Interviewer: Which surface of the target does this binder cover?

Designer: It covers a face of beta strands on a DUF736 domain-containing protein, where aromatic side chains lie among lysines and arginines, and reaches the neighbouring loops. All structures and binding effects here are computed, not measured.

Interviewer: The target sequence is: MAKIGSFRQVSGELRGQIVTLSVQAKSVRIVADEQASGNAPSHRVYVGDVEVGAAWSKRTSDDRPYLSVKLDDPSFVAPIFAQLFAGEDGEHDLVWNRPARRERD

The starting design, a helical minibinder of 84 residues, is: GLSLEEIMVSDYLAEYILQRMRARGIPVTEELDDFLHSQEFDERFYPMIERDLRKQGISVLEYLESPDDEYLDELVEEVRRYIN

Co-folded model of the target and the binder:
């Protein structure tokens, strides 16, 4: 698990940054899409005024709410998926996971 | 809902299904893409796949490490039926 971004609630939006070795986005906004219905994304993701992704409101099996974030750009080999979890005091962490085998039994 | 470990696996599974549809020339609509990333997929469709693979003695994550086209084709058809 890697934290690739940090967001705070500002003026009715989530604002923050996404930073990896190849992605350096300092002005990211996650904005609720009030026209969303059905399975459509609940939020859109912008860098400045450019839409770079979407997010879906979801809940874990423990009933913990989060945003499932999909980022896509022509320079990516494939879309990047990450999860945004609300913390206390309006702090939100965007976390990315590389698939890993979990040993059991 | 899915556990923390399963939520990222579900996203990768959805992407494999989409890639298989594209490889077969099946149109990928916005509605289909939205479904594969939705809570509905996580609650209704993903558990069926997890159960099917578990009967074969493997996890979804293990399957994604070496997916086979035959099962992906079955999943593509199940998704198309579910949406319609």
């Amino acid at each position: 698990m890697a934290k690739i971004g940090s967001f705070r609630q500002v003026s009715g939006e989530l604002r923050g940054q996404i930073v990896t070795l190849s992605v350096q986005a300092k002005s990211v906004r996650i904005v609720a899409d009030e026209q969303a219905s059905g399975n459509a994304p609940s939020h859109r993701v912008y860098v400045g005024d450019v839409e770079v992704g979407a997010a879906w409101s979801k809940r874990t099996s423990d009933d913990r709410p989060y945003l499932s974030v999909k980022l896509d750009d022509p320079s990516f080999v494939a879309p990047i998926f990450a999860q945004l979890f609300a913390g206390e005091d309006g702090e939100h962490d965007l976390v990315w996971n590389r698939p890993a085998r979990r040993e059991r039994d | 809902g899915l556990s923390l470990e399963e939520i990222m696996v579900s996203d990768y599974l959805a992407e494999y299904i989409l890639q298989r549809m594209r490889a077969r020339g099946i149109p990928v609509t916005e509605e289909l893409d939205d479904f594969l990333h939705s809570q509905e997929f996580d609650e209704r469709f993903y558990p069926m796949i997890e159960r099917d693979l578990r009967k074969q003695g493997i996890s979804v994550l293990e399957y994604l490490e070496s997916p086979d086209d035959e099962y992906l084709d079955e999943l593509v058809e199940e998704v198309r039926r579910y949406i319609n």

The first trial changes binder Leu4 to Arg and Asp34 to Thr. What happens?

Designer: Predicted binding is weaker. Arg4 keeps leucine's contact with target Phe85 but sits near target Arg64, where like charges may repel. In helix 2, Thr34 trades target Asn39 and Ala40 for Pro41 and Trp56. Either edit could be responsible, and neither is kept.

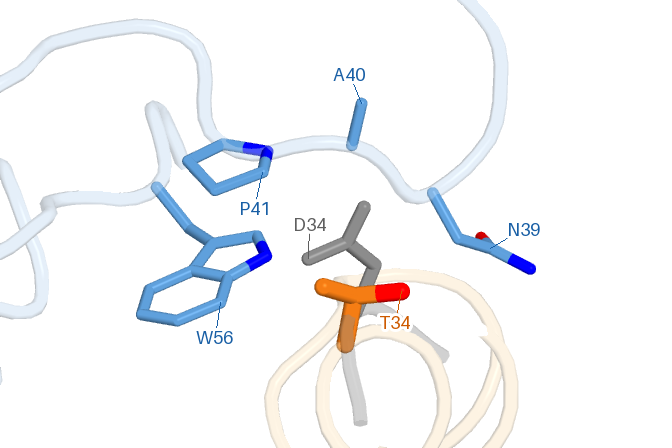
Binder Asp34 to Thr, with the old side chain gray, the new one orange, and target Asn39, Ala40, Pro41 and Trp56 blue. Here and below, any dashes link polar atoms that lie close in one sampled model; some don't hold up in repeat predictions, and the text doesn't count them.

Interviewer: What about binder Glu15 to Phe with Glu62 to Tyr?

Designer: Predicted binding is about the same, so both are dropped. Phe15 adds target Phe81 to its contact with Pro79, but binder His37 loses Phe81, perhaps cancelling the gain. Position 62, previously without a steady partner, only grazes target Arg101 and Arg102.

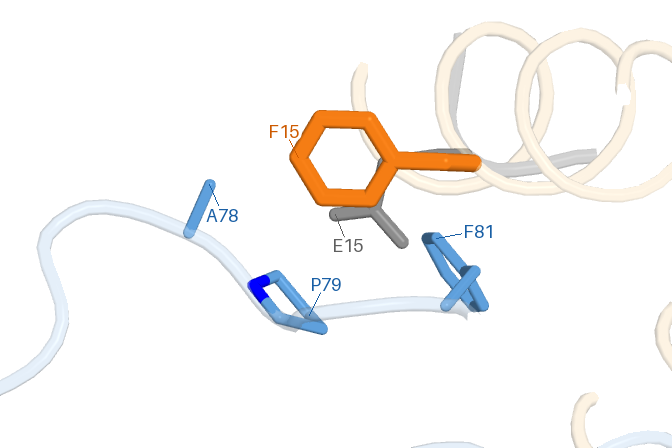
Binder Glu15 to Phe, beside target Pro79 and Phe81.

Interviewer: And binder Leu4 to Ile with Asp34 to Pro?

Designer: The pair leaves predicted binding essentially unchanged and is not kept. Ile4 rests against target Phe85 as leucine does. Pro34 gives up target Asn39 and Ala40 for a backbone hydrogen bond to Trp56, possibly an even exchange.

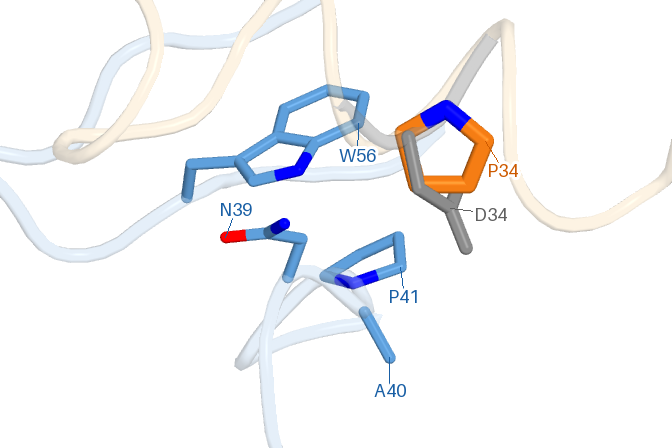
Binder Asp34 to Pro, with target Asn39, Ala40 and Trp56.

Interviewer: What does binder Gly1 to His do?

Designer: It makes little difference to predicted binding, so glycine stays. Histidine lies against target Thr60 and Ser61, which glycine only brushes, but contact at a presumably mobile chain end may be worth little.

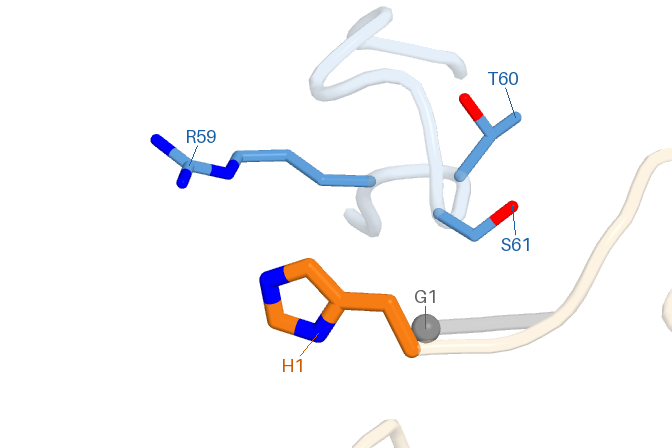
Binder Gly1 to His, near target Arg59, Thr60 and Ser61.

Interviewer: How about binder Asp34 to Ala with Leu61 to Asp?

Designer: Predicted binding holds level. Ala34, like proline, swaps target Asn39 and Ala40 for a backbone hydrogen bond to Trp56, while Asp61 in helix 4 loses most of leucine's contact with target Ala100. The starting sequence remains the best design so far.

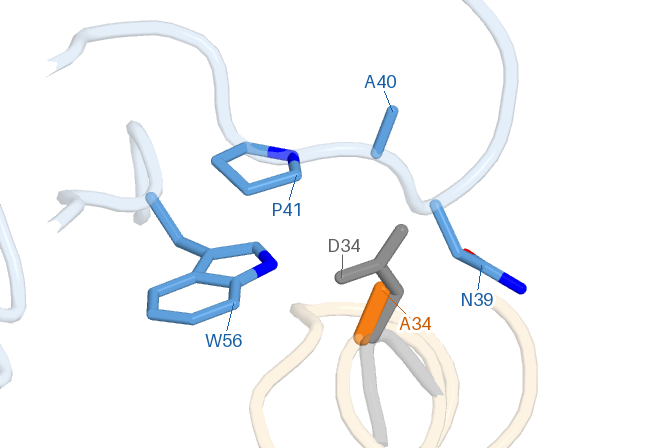
Binder Asp34 to Ala, with target Asn39, Ala40 and Trp56.

Interviewer: What follows from binder Glu15 to Asp and Phe45 to Ile?

Designer: Together they are predicted to boost binding, and both are carried forward. The shorter acid in helix 1 moves from target Pro79 to Phe81. Binder Asp11 gains a salt bridge with target Lys58, and binder Ile7 reaches target Phe85. Position 45 has no steady target contact before or after, though it might alter how the helices settle. Neither edit can take sole credit.

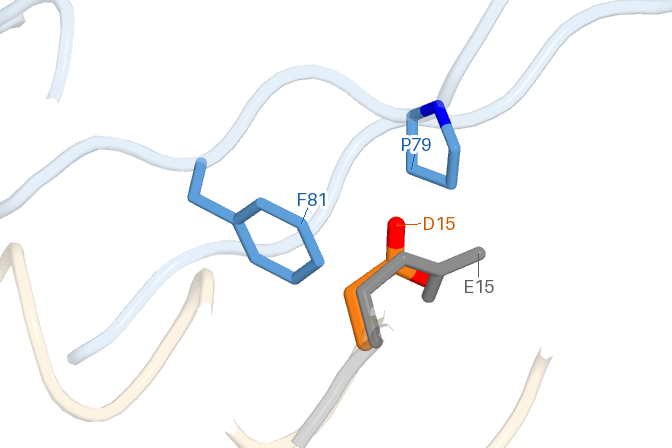
Binder Glu15 to Asp, beside target Pro79 and Phe81.

Interviewer: On that design, what about Tyr12 to Val with Ser66 to Met?

Designer: They are predicted to diminish binding and are dropped. Tyr12 touches target Phe81 and Pro99 and hydrogen-bonds to the backbone of Asn97. Valine, lacking the ring and hydroxyl, keeps only Pro99, and binder Ile7 loses target Phe85. Neither residue at loop position 66 steadily contacts the target, so losing tyrosine is the likelier cause.

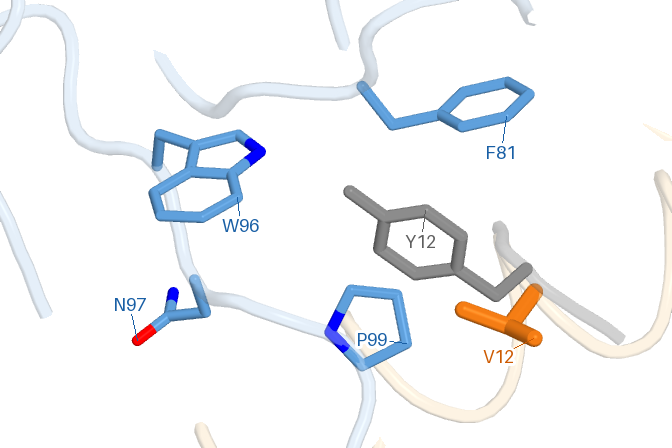
Binder Tyr12 to Val, with target Phe81, Asn97 and Pro99.

Interviewer: What does binder His37 to Phe do?

Designer: Predicted binding is stronger, making this the best design so far. Phe37 in helix 2 retains histidine's contacts with target Trp56 and Lys70 and its backbone hydrogen bond to Lys58, and adds Phe81. A nonpolar ring probably suits those aromatics and the lysine's hydrocarbon stem better than polar histidine does.

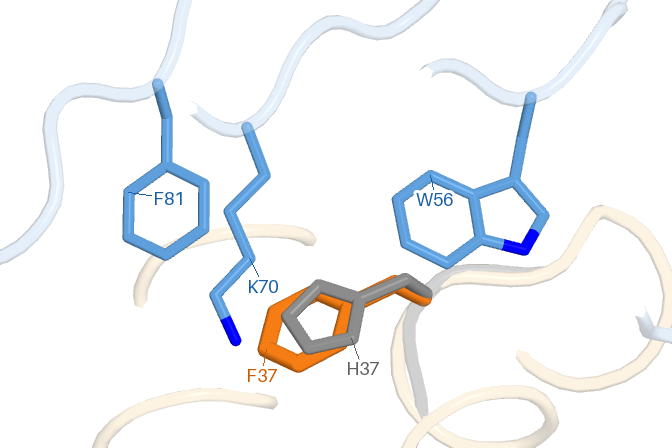
Binder His37 to Phe, among target Trp56, Lys70 and Phe81.

Interviewer: And binder Asp11 to Leu with Ser38 to Glu?

Designer: Predicted binding is far weaker, so neither stays. Leu11 still touches target Phe81 but cannot form aspartate's salt bridge with Lys58 or hydrogen bond to Ser68. Glu38 reaches target Trp56 but loses serine's hydrogen bond to Asn39. Binder Tyr12 also loses its hold on target Phe81 and Asn97. The lost polar bonds plausibly outweigh the new contacts, though the edits' effects cannot be separated.

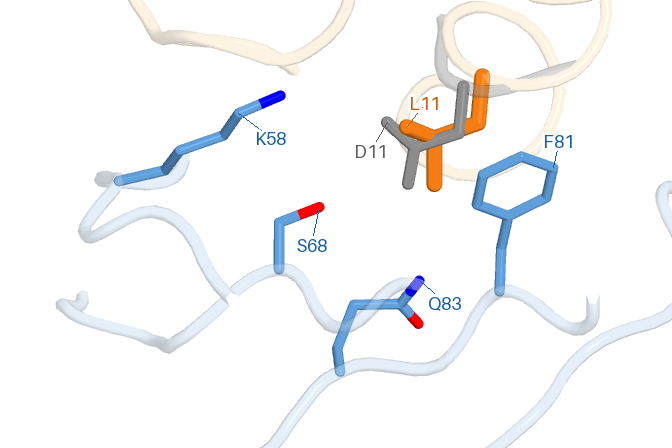
Binder Asp11 to Leu, with target Lys58, Ser68 and Phe81.

Interviewer: How do binder Asp34 to Asn and Phe37 to Tyr fare?

Designer: Predicted binding hardly moves, and they are not adopted. Asn34 still meets target Asn39 and Ala40, and Tyr37 keeps all of phenylalanine's partners. The site seems to tolerate the added hydroxyl.

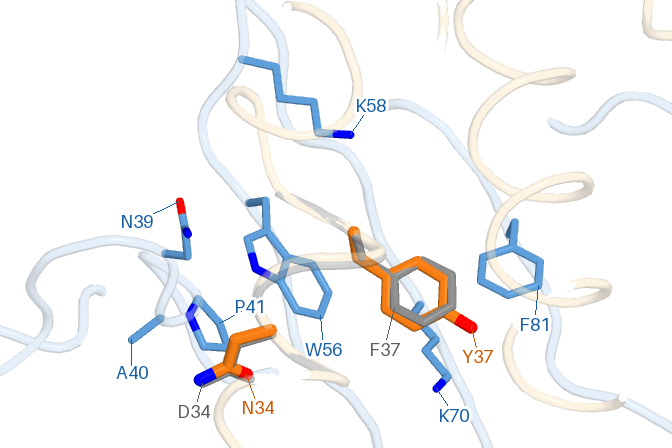
Binder Phe37 to Tyr and Asp34 to Asn, with target Asn39, Ala40, Trp56, Lys70 and Phe81.

Interviewer: What about binder Phe35 to Glu?

Designer: That edit is predicted to diminish binding and is discarded. Glu35 lies against target Asn39, which phenylalanine only skims, so the contacts don't explain the result. Replacing a hydrophobic ring with a charge may unsettle the binder's own packing.

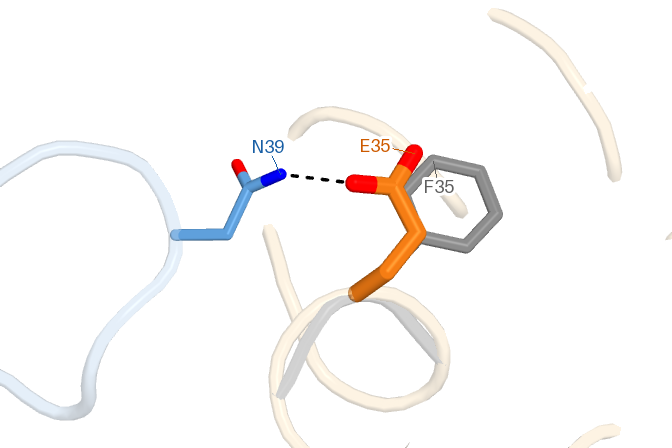
Binder Phe35 to Glu, beside target Asn39.

Interviewer: And binder Ile7 to Asn with Glu30 to Asp?

Designer: The pair gives weaker predicted binding and is set aside. Ile7 in helix 1 spans target Tyr66, Gln83 and Phe85. Asparagine keeps only Tyr66, and its new hydrogen bond there apparently cannot replace the nonpolar contact. Asp30 loses a glancing touch on target Arg44, and binder Asp42 loses its packing against target Lys58, so other losses may contribute.

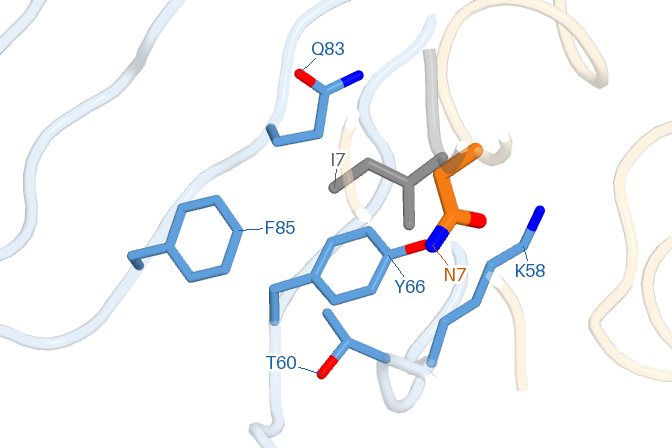
Binder Ile7 to Asn, with target Tyr66, Gln83 and Phe85.

Interviewer: What happens with binder Phe37 to Val and Leu64 to Ala?

Designer: They are predicted to diminish binding sharply, and both are dropped. Val37 keeps target Trp56, Phe81 and the backbone bond but no longer reaches Lys70, while binder Tyr12 loses target Phe81. Position 64 only grazes target Ala100 either way, although alanine could leave a gap within the binder.

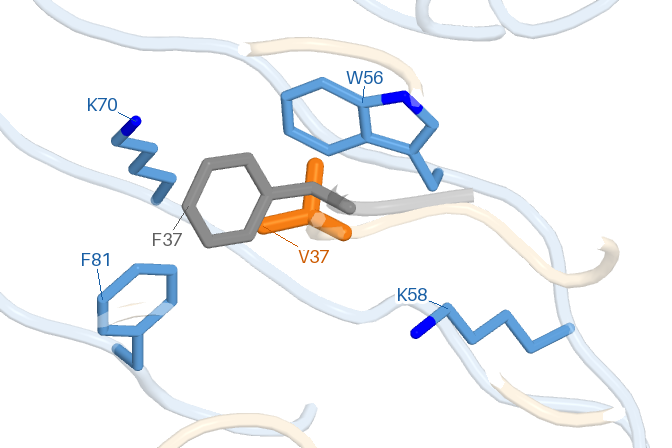
Binder Phe37 to Val, among target Trp56, Lys58, Lys70 and Phe81.

Interviewer: What does binder Gly1 to Tyr do?

Designer: Predicted binding is weaker, so glycine stays. Tyrosine settles against target Ser61, whereas glycine brushes Arg59 through Ser61. These contacts offer no clear reason for the decline.

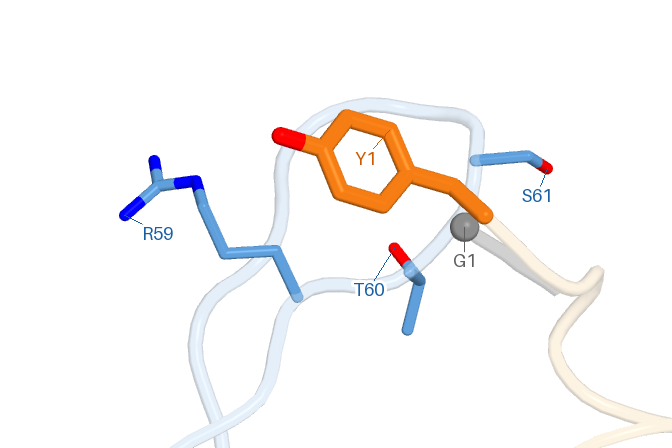
Binder Gly1 to Tyr, near target Arg59, Thr60 and Ser61.

Interviewer: How about binder Leu4 to Val with Phe37 to Val?

Designer: This pair is predicted to diminish binding and is not kept. Val4 loses target Phe85 and scarcely reaches Thr60. Val37 keeps target Trp56 and the backbone bond but loses Lys70 and Phe81. Both trials with Val37 suggest it is too small, though neither isolates it.

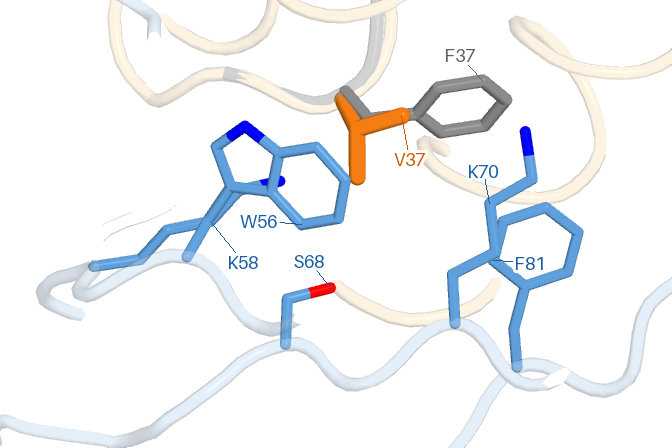
Binder Phe37 to Val, with target Trp56, Lys58, Ser68, Lys70 and Phe81.

Interviewer: And binder Met8 to Phe with Leu61 to Asp?

Designer: Predicted binding is stronger, and both are kept. Phe8 meets target Asn97 as methionine does, Asp61 largely withdraws from target Ala100, and binder Asp11 gains a hydrogen bond to target Gln83. The rigid ring may seat helix 1 better. Asp61 also appears in an earlier neutral pair, which hints at Phe8 without proving its role.

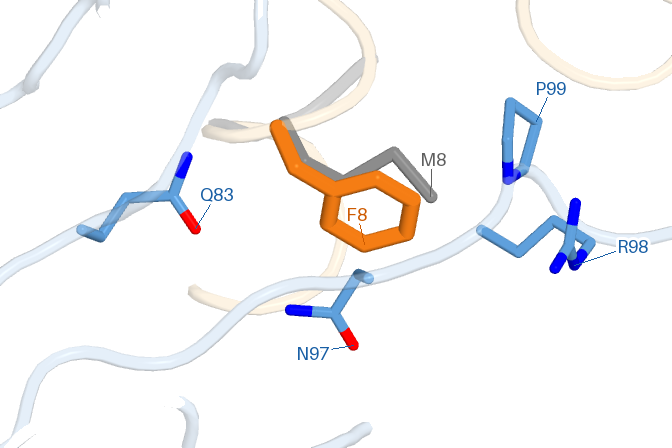
Binder Met8 to Phe, with target Gln83, Asn97 and Pro99.

Interviewer: Which design is best overall?

Designer: The one carrying Met8 to Phe, Glu15 to Asp, His37 to Phe, Phe45 to Ile and Leu61 to Asp. Its predicted binding is far stronger than the starting design's, and its interface is modelled with confidence.

Its sequence is: GLSLEEIFVSDYLADYILQRMRARGIPVTEELDDFLFSQEFDERIYPMIERDLRKQGISVDEYLESPDDEYLDELVEEVRRYIN

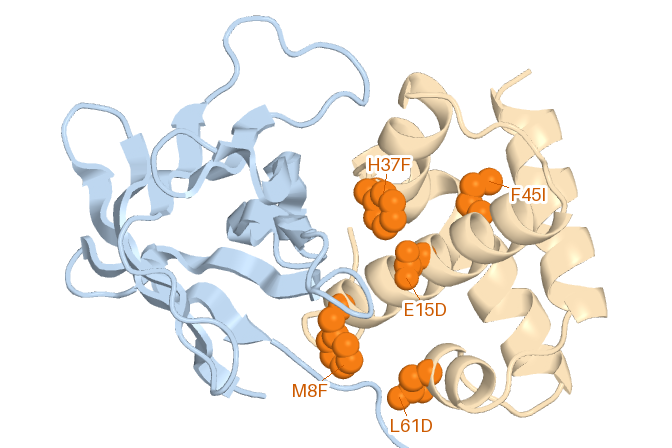
The whole final complex, with the target pale blue, the binder pale orange and the changed side chains as orange spheres.

Interviewer: What does this target want from a binder?

Designer: The predictions favor phenylalanine at binder position 37, against target Trp56, Lys70 and Phe81, with tyrosine apparently tolerated. On the less direct evidence of paired edits, they favor aspartate at 11 for target Lys58, Ser68 and Gln83, tyrosine at 12 for target Phe81, Trp96, Asn97 and Pro99, and sizeable nonpolar side chains at 4 and 7 around target Phe85. Binder Phe8 and Asp15 are favored alongside their partner edits, while position 34 accepts several side chains.

They disfavor valine at binder positions 12 or 37, a polar residue at 7, leucine at 11, a positive charge near target Arg64, glutamate at 35 and tyrosine at 1. Overall, the predictions favor covering the target's aromatic face while keeping an acid paired with its Lys58.